Redesigning a minibinder for a 14-3-3 protein

The target is a eukaryotic 14-3-3 domain-containing protein.

Target sequence: MSVNASSETYLERVGIVDKSREAYQAAFDISTENMQPTHPIRLGLALNFSVFYYEILGSREQACELAKKAFDDAIAELDQLTEDSYKDSTLIMQLLRDNLTLWTSDNTEETEEGREN

Starting binder: QLEELLDKLEKALAFFEIFFGDEDVREFAEEVEKSLEEMKGMSPEERTRELIRLFRELNAVYMRRRRR

Predicted complex (target, then binder):
């Protein structure tokens, strides 16, 4: 049982990850407080933050919840899209849906083939 | 506000350079840092467009890594 530089580097990485999480959360809160659900910045931030949850924090459930809520909120107000943002917003909504499909496939739809990880 | 949001995003995205120091992510992290720096000289509307582009590219890189 040897303590090496990996242990200290690991703690530094956990600290960096937590600061990134705080920054993502702060940015996300600003977007939800100041932007409509269909705003492309709000959607893009939700997209990015959800990937961070999935890949960095390892929290599939929170990643899916965040992406799904952002998508559903945008769908509920889809008729408020403007011509200026329509292409950007719908594209990002498609990306949210793609990630949700991928993440759901990783967990449930692969049981029949036993390919889940 | 928008400027505060940009500041938080810059801090949030910095982890790509530090946490994933391998070749697969390092080049992309450098592109992200360059884009964030260029946005400081842009108008609010230009910054919004660039952020949207950045979000799309970040996800595209992620999707390629997942398949690879």

All structures and outcomes here are computed, with each effect judged by comparing modelled interfaces rather than by measurement.

Round 1 makes two swaps in the binder's third helix, Phe55Met and Asn59Ile. Phe55 lies against target Ile41, Gly44, Leu45 and Asn48, while Asn59 touches target Leu47 and hydrogen bonds to Asn99. Can these swaps be regarded as beneficial?

Result: No, they are predicted to be detrimental, so the starting design remains the parent, the best so far. Met55 keeps only target Gly44, and Ile59 trades its hydrogen bond for target Ile92 and Leu95. Thinner packing or the lost amide could be responsible.

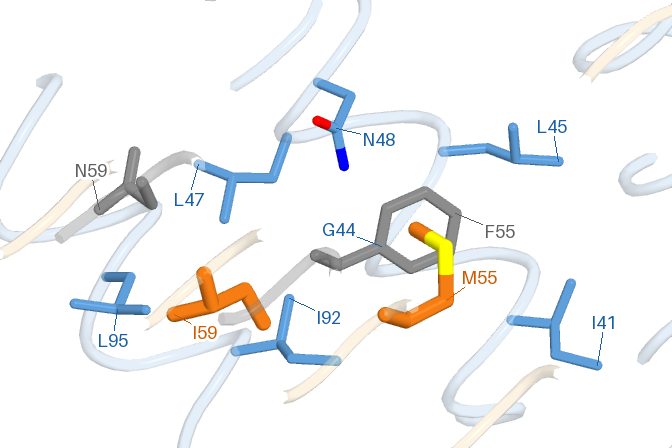
Phe55Met and Asn59Ile near target Ile41, Gly44, Leu47 and Leu95, with old side chains gray, new ones orange and target residues blue. Only one of the repeated predictions is pictured each time, with dashes for its possible hydrogen bonds; only those that persist from model to model count as bonds in the text.

Round 2 tries Lys8Arg, Phe16Trp and Tyr62Phe. In the first helix, Lys8 touches target Ala26 and Ala27, and Phe16 has no steady partner. In the third, Tyr62 rests on target Val51 and hydrogen bonds to Glu55 and Trp103. Would binding suffer?

Result: No, predicted binding holds about steady, and the parent stays. Arg8 keeps the same neighbours. Phe62 lacks the hydrogen-bonding hydroxyl, but Trp16 bonds to target Tyr24 and meets Val51, Phe52 and Ile56, so gain and loss may cancel.

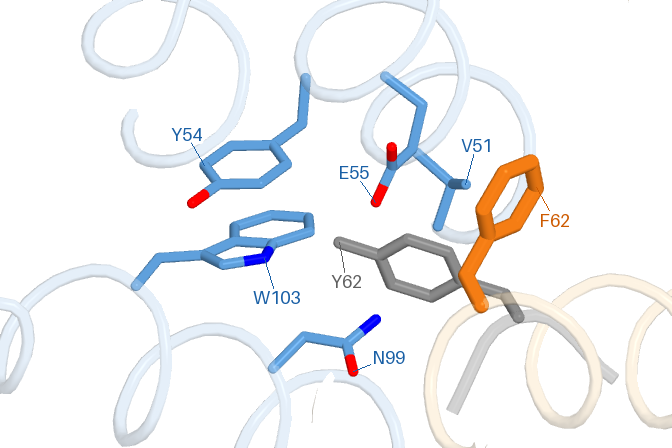
Tyr62Phe beside target Val51, Glu55 and Trp103.

Round 3 brings Leu5Ile and Phe19Tyr, at opposite ends of the first helix. Leu5 contacts target Ile30 and Ser31, and Phe19 contacts target Arg13, Val17 and Ile56. Where does this variant stand against the parent?

Result: Ahead in predicted binding, so both swaps carry forward. Tyr19 keeps the ring's partners, while Ile5 also reaches target Leu45. The branched side chain may fit this greasy patch better, though neither swap is tested alone.

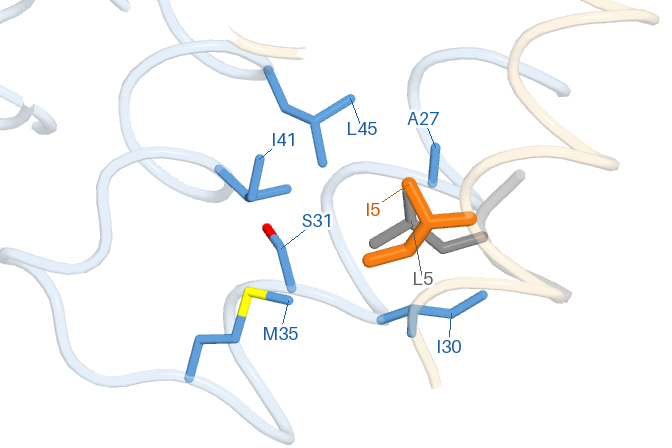
Leu5Ile among target Ile30, Ser31 and Leu45.

Round 4 pairs Ile5Gly with Leu58Ile. Ile5 sits against target Ile30, Ser31 and Leu45, and Leu58, in the third helix, against target Asn48. How would the interaction change?

Result: It is predicted to weaken greatly, and the parent stands. Ile58 still meets target Asn48, but Gly5 only grazes target Ala27 and Ile30. Glycine offers no side chain and destabilizes helices, making it the likelier culprit.

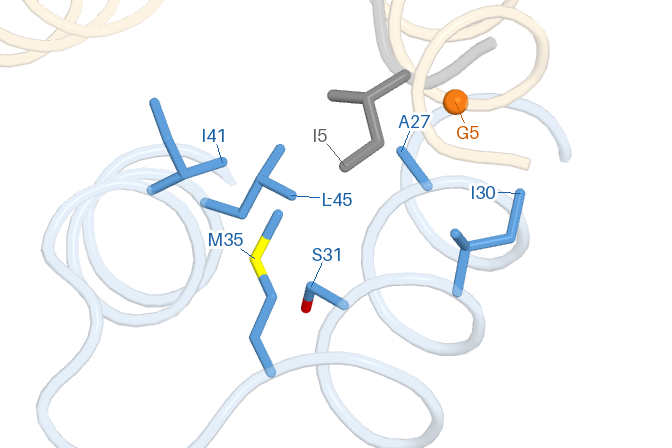
Ile5Gly facing target Ala27, Ile30 and Leu45.

Round 5 combines Phe15Tyr, Arg56Ile and Met63Arg. Phe15 touches target Ser20, Phe52 and Ile56. Along the third helix, Arg56 touches target Leu91, and Met63 touches target Asn99 and Leu102. True or false: variant and parent bind about equally?

Result: False; the variant is predicted to bind better and becomes the parent. Tyr15 adds target Tyr24, and Arg63 hydrogen bonds to target Asn99. The binder's new Ile56 spreads over target Leu91, Ile92 and Leu95, a hydrophobic surface that plausibly suits it better than charged arginine.

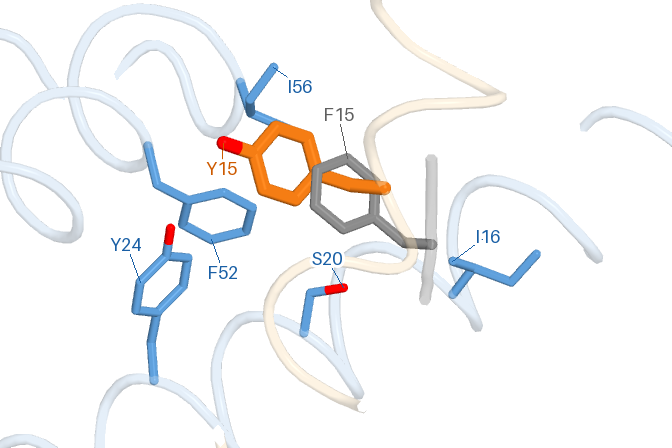
Phe15Tyr near target Ser20, Tyr24, Phe52 and Ile56.

Round 6 tests Ile18Gln, Tyr19Ala and Arg66Ala. Ile18 contacts target Arg13 and Ile16, Tyr19 contacts target Ile56, and Arg66, near the binder's end, touches target Leu102 and forms salt bridges with Glu55 and Asp106. Is this variant a poorer binder?

Result: Yes, it is predicted to be poorer and is dropped. Gln18 and Ala19 touch only target Ile16, and Ala66 has no steady partner. Losing both ring packing and charge pairing probably contributes.

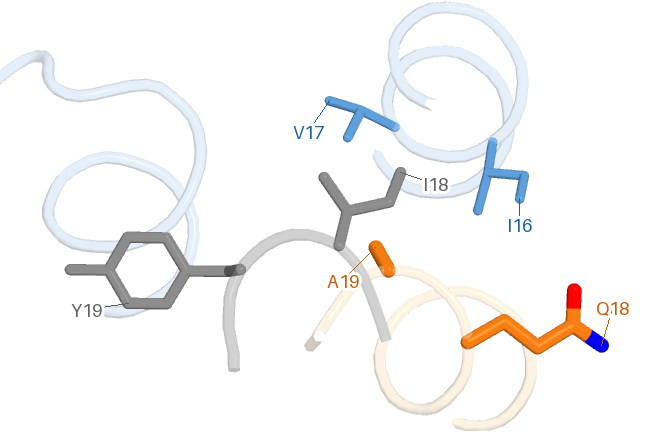
Tyr19Ala and Ile18Gln near target Ile16 and Val17, with the old binder overlaid on the new pose.

Round 7 makes Phe16Glu, Tyr19Ala and Arg65Met. Of the old residues, only Tyr19 has a steady contact, with target Ile56. Do these swaps benefit engagement?

Result: No, they are computed to be detrimental, leaving the parent in place. Glu16 hydrogen bonds to target Ser20 and Met65 finds target Ile56, but Ala19 reaches only target Ile16, and binder Tyr15 leaves target Tyr24 and Phe52. The missing ring at 19 is again a suspect.

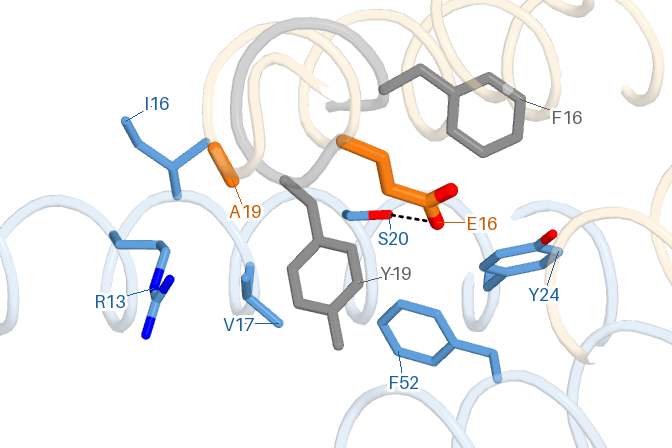
Tyr19Ala and Phe16Glu near target Ile16, Ser20 and Phe52, with the old binder overlaid on the new pose.

Round 8 introduces Leu13Ala, Asn59Ala and Tyr62Phe. Leu13 just brushes target Tyr24, Asn59 hydrogen bonds to target Asn99, and Tyr62 to target Glu55 and Trp103. Would binding suffer?

Result: Yes, predicted binding suffers badly, and the parent is kept. Ala13 loses contact, while Ala59 and Phe62 still pack but lose those hydrogen bonds. Phe62 was tolerated in round 2, so the damage may come from removing both polar groups, or from lacking Trp16 to compensate.

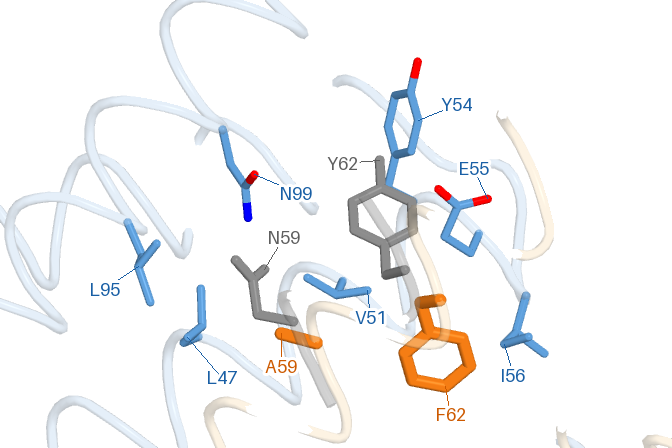
Tyr62Phe and Asn59Ala near target Leu47, Val51, Glu55 and Asn99.

Round 9 tries Ile18Glu, Leu58Met and Tyr62Ala. Ile18 touches target Arg13 and Ile16, Leu58 touches target Asn48, and Tyr62 covers target Val51 while bonding to Glu55 and Trp103. Where does the variant stand?

Result: Behind the parent in predicted binding, so it is set aside. Met58 keeps its partner, Glu18 keeps only target Ile16, and Ala62 hardly reaches the target. Removing both ring and hydroxyl at 62 seems the largest loss.

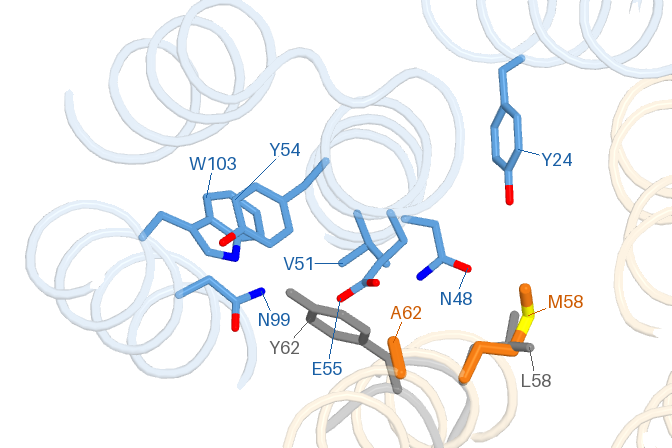
Tyr62Ala and Leu58Met near target Asn48, Val51 and Glu55.

Round 10 makes Lys8Val, Ile18Val and Arg66Trp. Lys8 lies on target Ala26 and Ala27, Ile18 on target Arg13 and Ile16, and Arg66 pairs with target Glu55 and Asp106. How would these swaps change the interaction?

Result: They are predicted to weaken it, and none is kept. Val8 adds target Ala23, and Trp66 covers target Val51, Tyr54, Asn99 and Trp103 and hydrogen bonds to Glu55. That extra packing apparently cannot offset the lost salt bridges and Val18 falling out of contact.

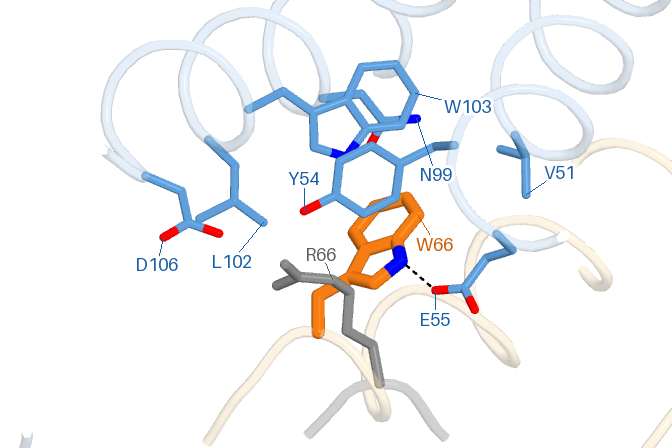
Arg66Trp among target Tyr54, Glu55, Trp103 and Asp106.

Round 11 pairs Tyr15Phe with Ile56Phe. Tyr15 meets target Ser20, Tyr24, Phe52 and Ile56, while the binder's Ile56 meets target Leu91, Ile92 and Leu95. True or false: variant and parent bind about equally?

Result: False; the variant is predicted to bind worse, and the parent holds. Phe15 loses target Tyr24, while Phe56 keeps the same partners. This echoes round 5 in favoring tyrosine at 15, although a ring at 56 may also fit less comfortably.

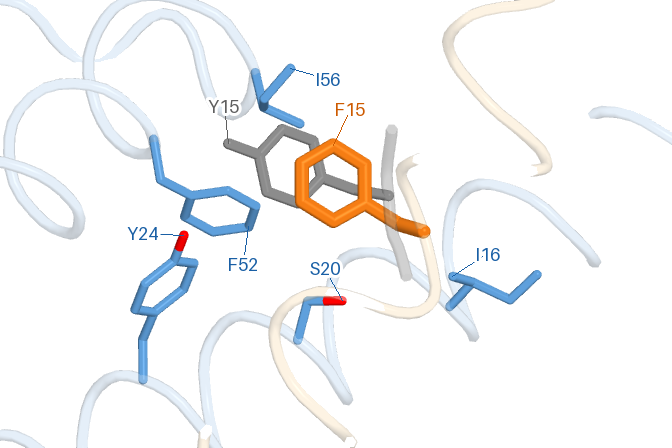
Tyr15Phe near target Ser20, Tyr24 and Phe52.

Round 12 tests Phe20Val and Arg67Ala, at the ends of the first and third helices. Neither old residue touches the target steadily in this parent. Is the variant a poorer binder?

Result: No, it is predicted to be better, and it becomes the parent. Neither new residue makes steady contact, and binder Tyr15 even loses target Tyr24. The contacts do not explain this gain.

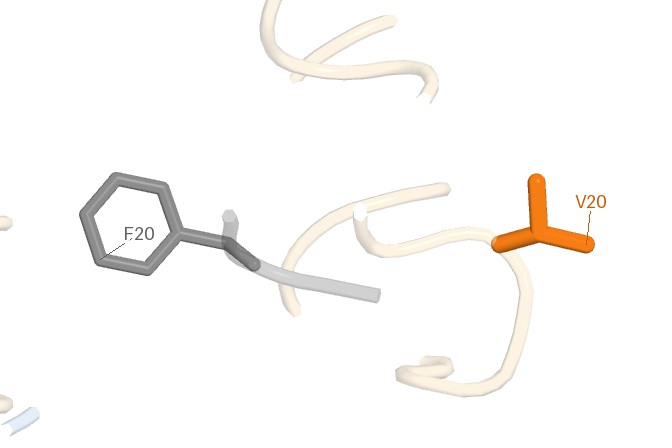
Phe20Val, with the old binder overlaid on the new pose and no target residue close enough to draw.

Round 13 changes the first helix with Glu4Asp, Ile5Val and Tyr15Ile. Glu4 touches target Ile30, Ile5 touches target Ile30 and Leu45, and Tyr15 contacts target Phe52 and Ile56, with a backbone hydrogen bond to Ser20. Can these swaps be considered beneficial?

Result: No, they are predicted to be highly detrimental and are discarded. Asp4 scarcely reaches target Ile30, Val5 misses target Leu45, and Ile15 settles on target Ile16, Lys19 and Ser20 without the hydrogen bond. Every replacement is shorter, probably loosening the helix's fit.

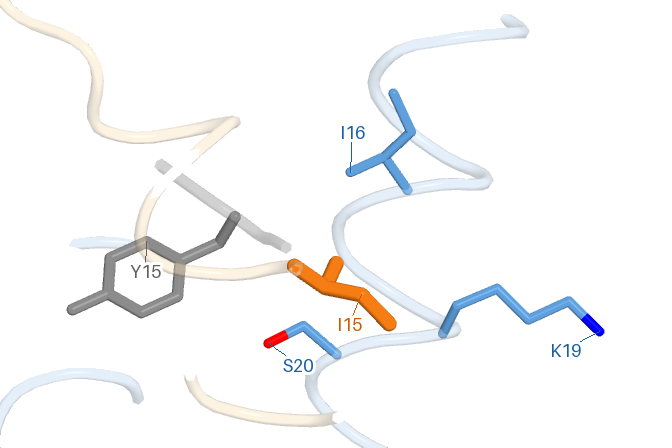
Tyr15Ile near target Ile16, Lys19 and Ser20, with the old binder overlaid on the new pose.

Round 14 combines Lys8Ala, Phe16Glu and Phe55Leu. Lys8 touches target Ala26 and Ala27, Phe16 has no steady partner, and Phe55 covers target Ile41, Gly44, Leu45 and Asn48. Would binding suffer?

Result: No, predicted binding improves, and all three swaps carry forward. Ala8 keeps target Ala27, Glu16 touches target Ile56, and binder Tyr15 shifts toward target Ile16 and Lys19. Unlike methionine in round 1, Leu55 holds target Ile41 and Leu45, and it keeps a backbone hydrogen bond to target Asn48. Smaller side chains may let the helices settle, but no swap is isolated.

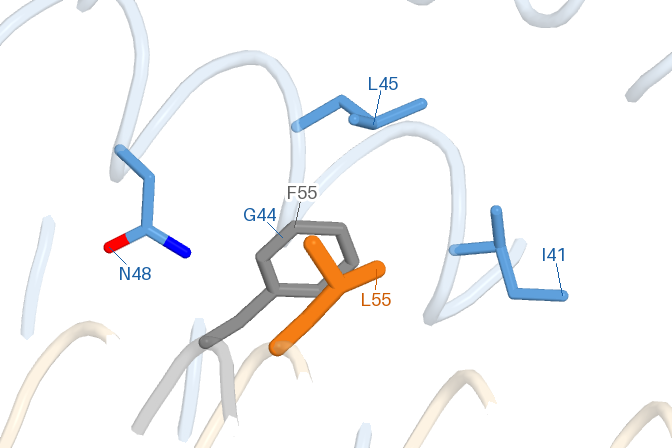
Phe55Leu against target Ile41, Gly44, Leu45 and Asn48.

Round 15 brings Glu16Arg, Ile52Leu and Tyr62Trp. Glu16 touches target Ile56, and Ile52 touches target Pro40, Ile41 and Asp88. Tyr62 now hydrogen bonds to target Tyr24 and rests on Asn48 and Val51. Where does this variant stand?

Result: Far behind in predicted binding, so the parent stays. Leu52 keeps its partners, but Arg16 loses contact, Trp62 drops the hydrogen bond, and binder Leu55 leaves target Ile41 and Leu45. The bulkier ring may displace the third helix.

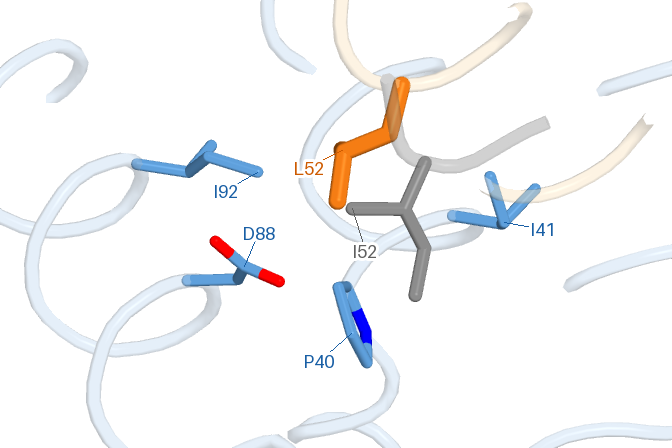
Ile52Leu beside target Pro40, Ile41 and Asp88.

Round 16 pairs Glu16Met with Arg65Lys. Glu16 lies against target Ile56, and Arg65 now forms a salt bridge with target Glu55. How would the interaction change?

Result: It is predicted to weaken sharply, and neither swap is kept. Neither new residue finds a steady partner, and binder Asn59 loses a backbone hydrogen bond to target Asn48. Lysine retains the charge but may lack arginine's reach, though losing Glu16 could matter as much.

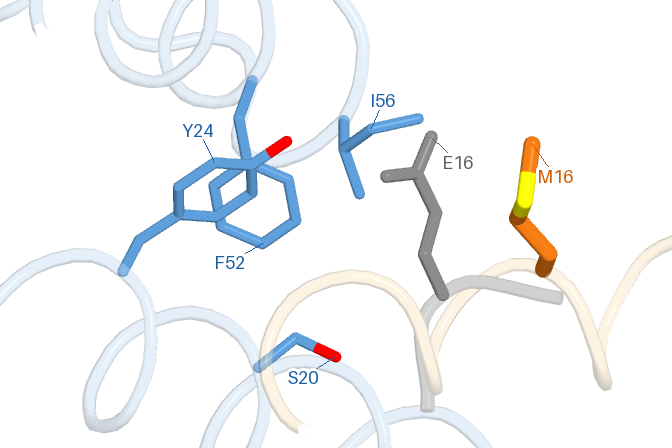
Glu16Met near target Ser20, Tyr24, Phe52 and Ile56.

Round 17 makes Tyr19Ala and Leu58Thr. Tyr19 spans target Arg13, Val17 and Ile56, and Leu58 touches target Asn48. True or false: variant and parent bind about equally?

Result: False; the variant is predicted to bind far worse and is dropped. Ala19 reaches only target Ile16 and Val17. Thr58 keeps its partner, but binder Asn59 and Tyr62 lose their hydrogen bonds to target Asn48 and Tyr24, respectively. Every variant with Ala19 falls behind, suggesting the ring matters, though threonine also suits helices poorly.

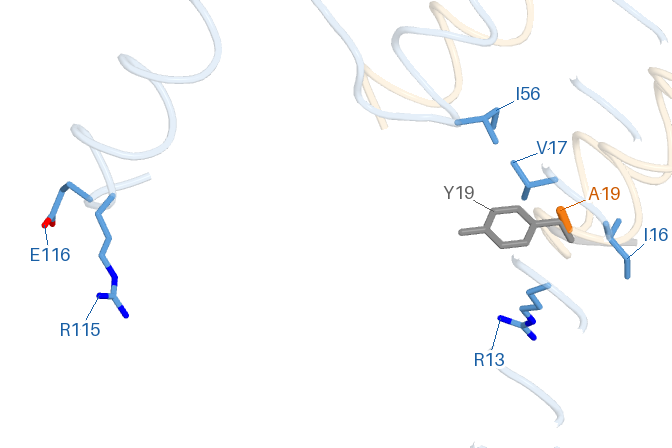
Tyr19Ala facing target Arg13, Ile16, Val17 and Ile56.

The best design is the round 14 variant, which is predicted to bind far better than the start and has a confidently modelled interface. It carries Leu5Ile, Lys8Ala, Phe15Tyr, Phe16Glu, Phe19Tyr, Phe20Val, Phe55Leu, Arg56Ile, Met63Arg and Arg67Ala.

Final binder: QLEEILDALEKALAYEEIYVGDEDVREFAEEVEKSLEEMKGMSPEERTRELIRLLIELNAVYRRRRAR

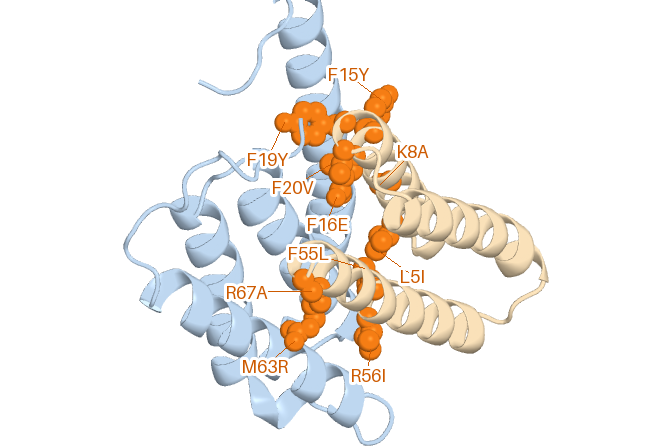
The whole final complex, with the target pale blue, the binder pale orange and side chains that differ from the start as orange spheres.

So what does this target want? Swaps always come in groups here, so each preference is an inference. On the binder's first helix, the predictions favor isoleucine at 5 against target Ile30 and Leu45, tyrosine at 15 beside target Ser20, and an aromatic ring at 19 over target Arg13, Val17 and Ile56. Isoleucine at 18 covers target Ile16, and Ala8 with Glu16 does well in the final setting.

On the third helix, they favor aliphatic side chains at 52, 55 and 56 for the hydrophobic surface around target Ile41, Leu45, Leu91 and Ile92, with leucine at 58 on target Asn48. Polar groups then take over: Asn59 for target Asn48 or Asn99, Tyr62 for packing and hydrogen bonding around target Val51, and arginines at 65 and 66 near target Glu55.

The predictions disfavor shrinking positions 5, 15, 18 or 19, stripping the polar groups from 59 and 62 together, and replacing those arginines. Extra bulk is no shortcut either, as the variants with tryptophan at 62 or 66 both fall behind.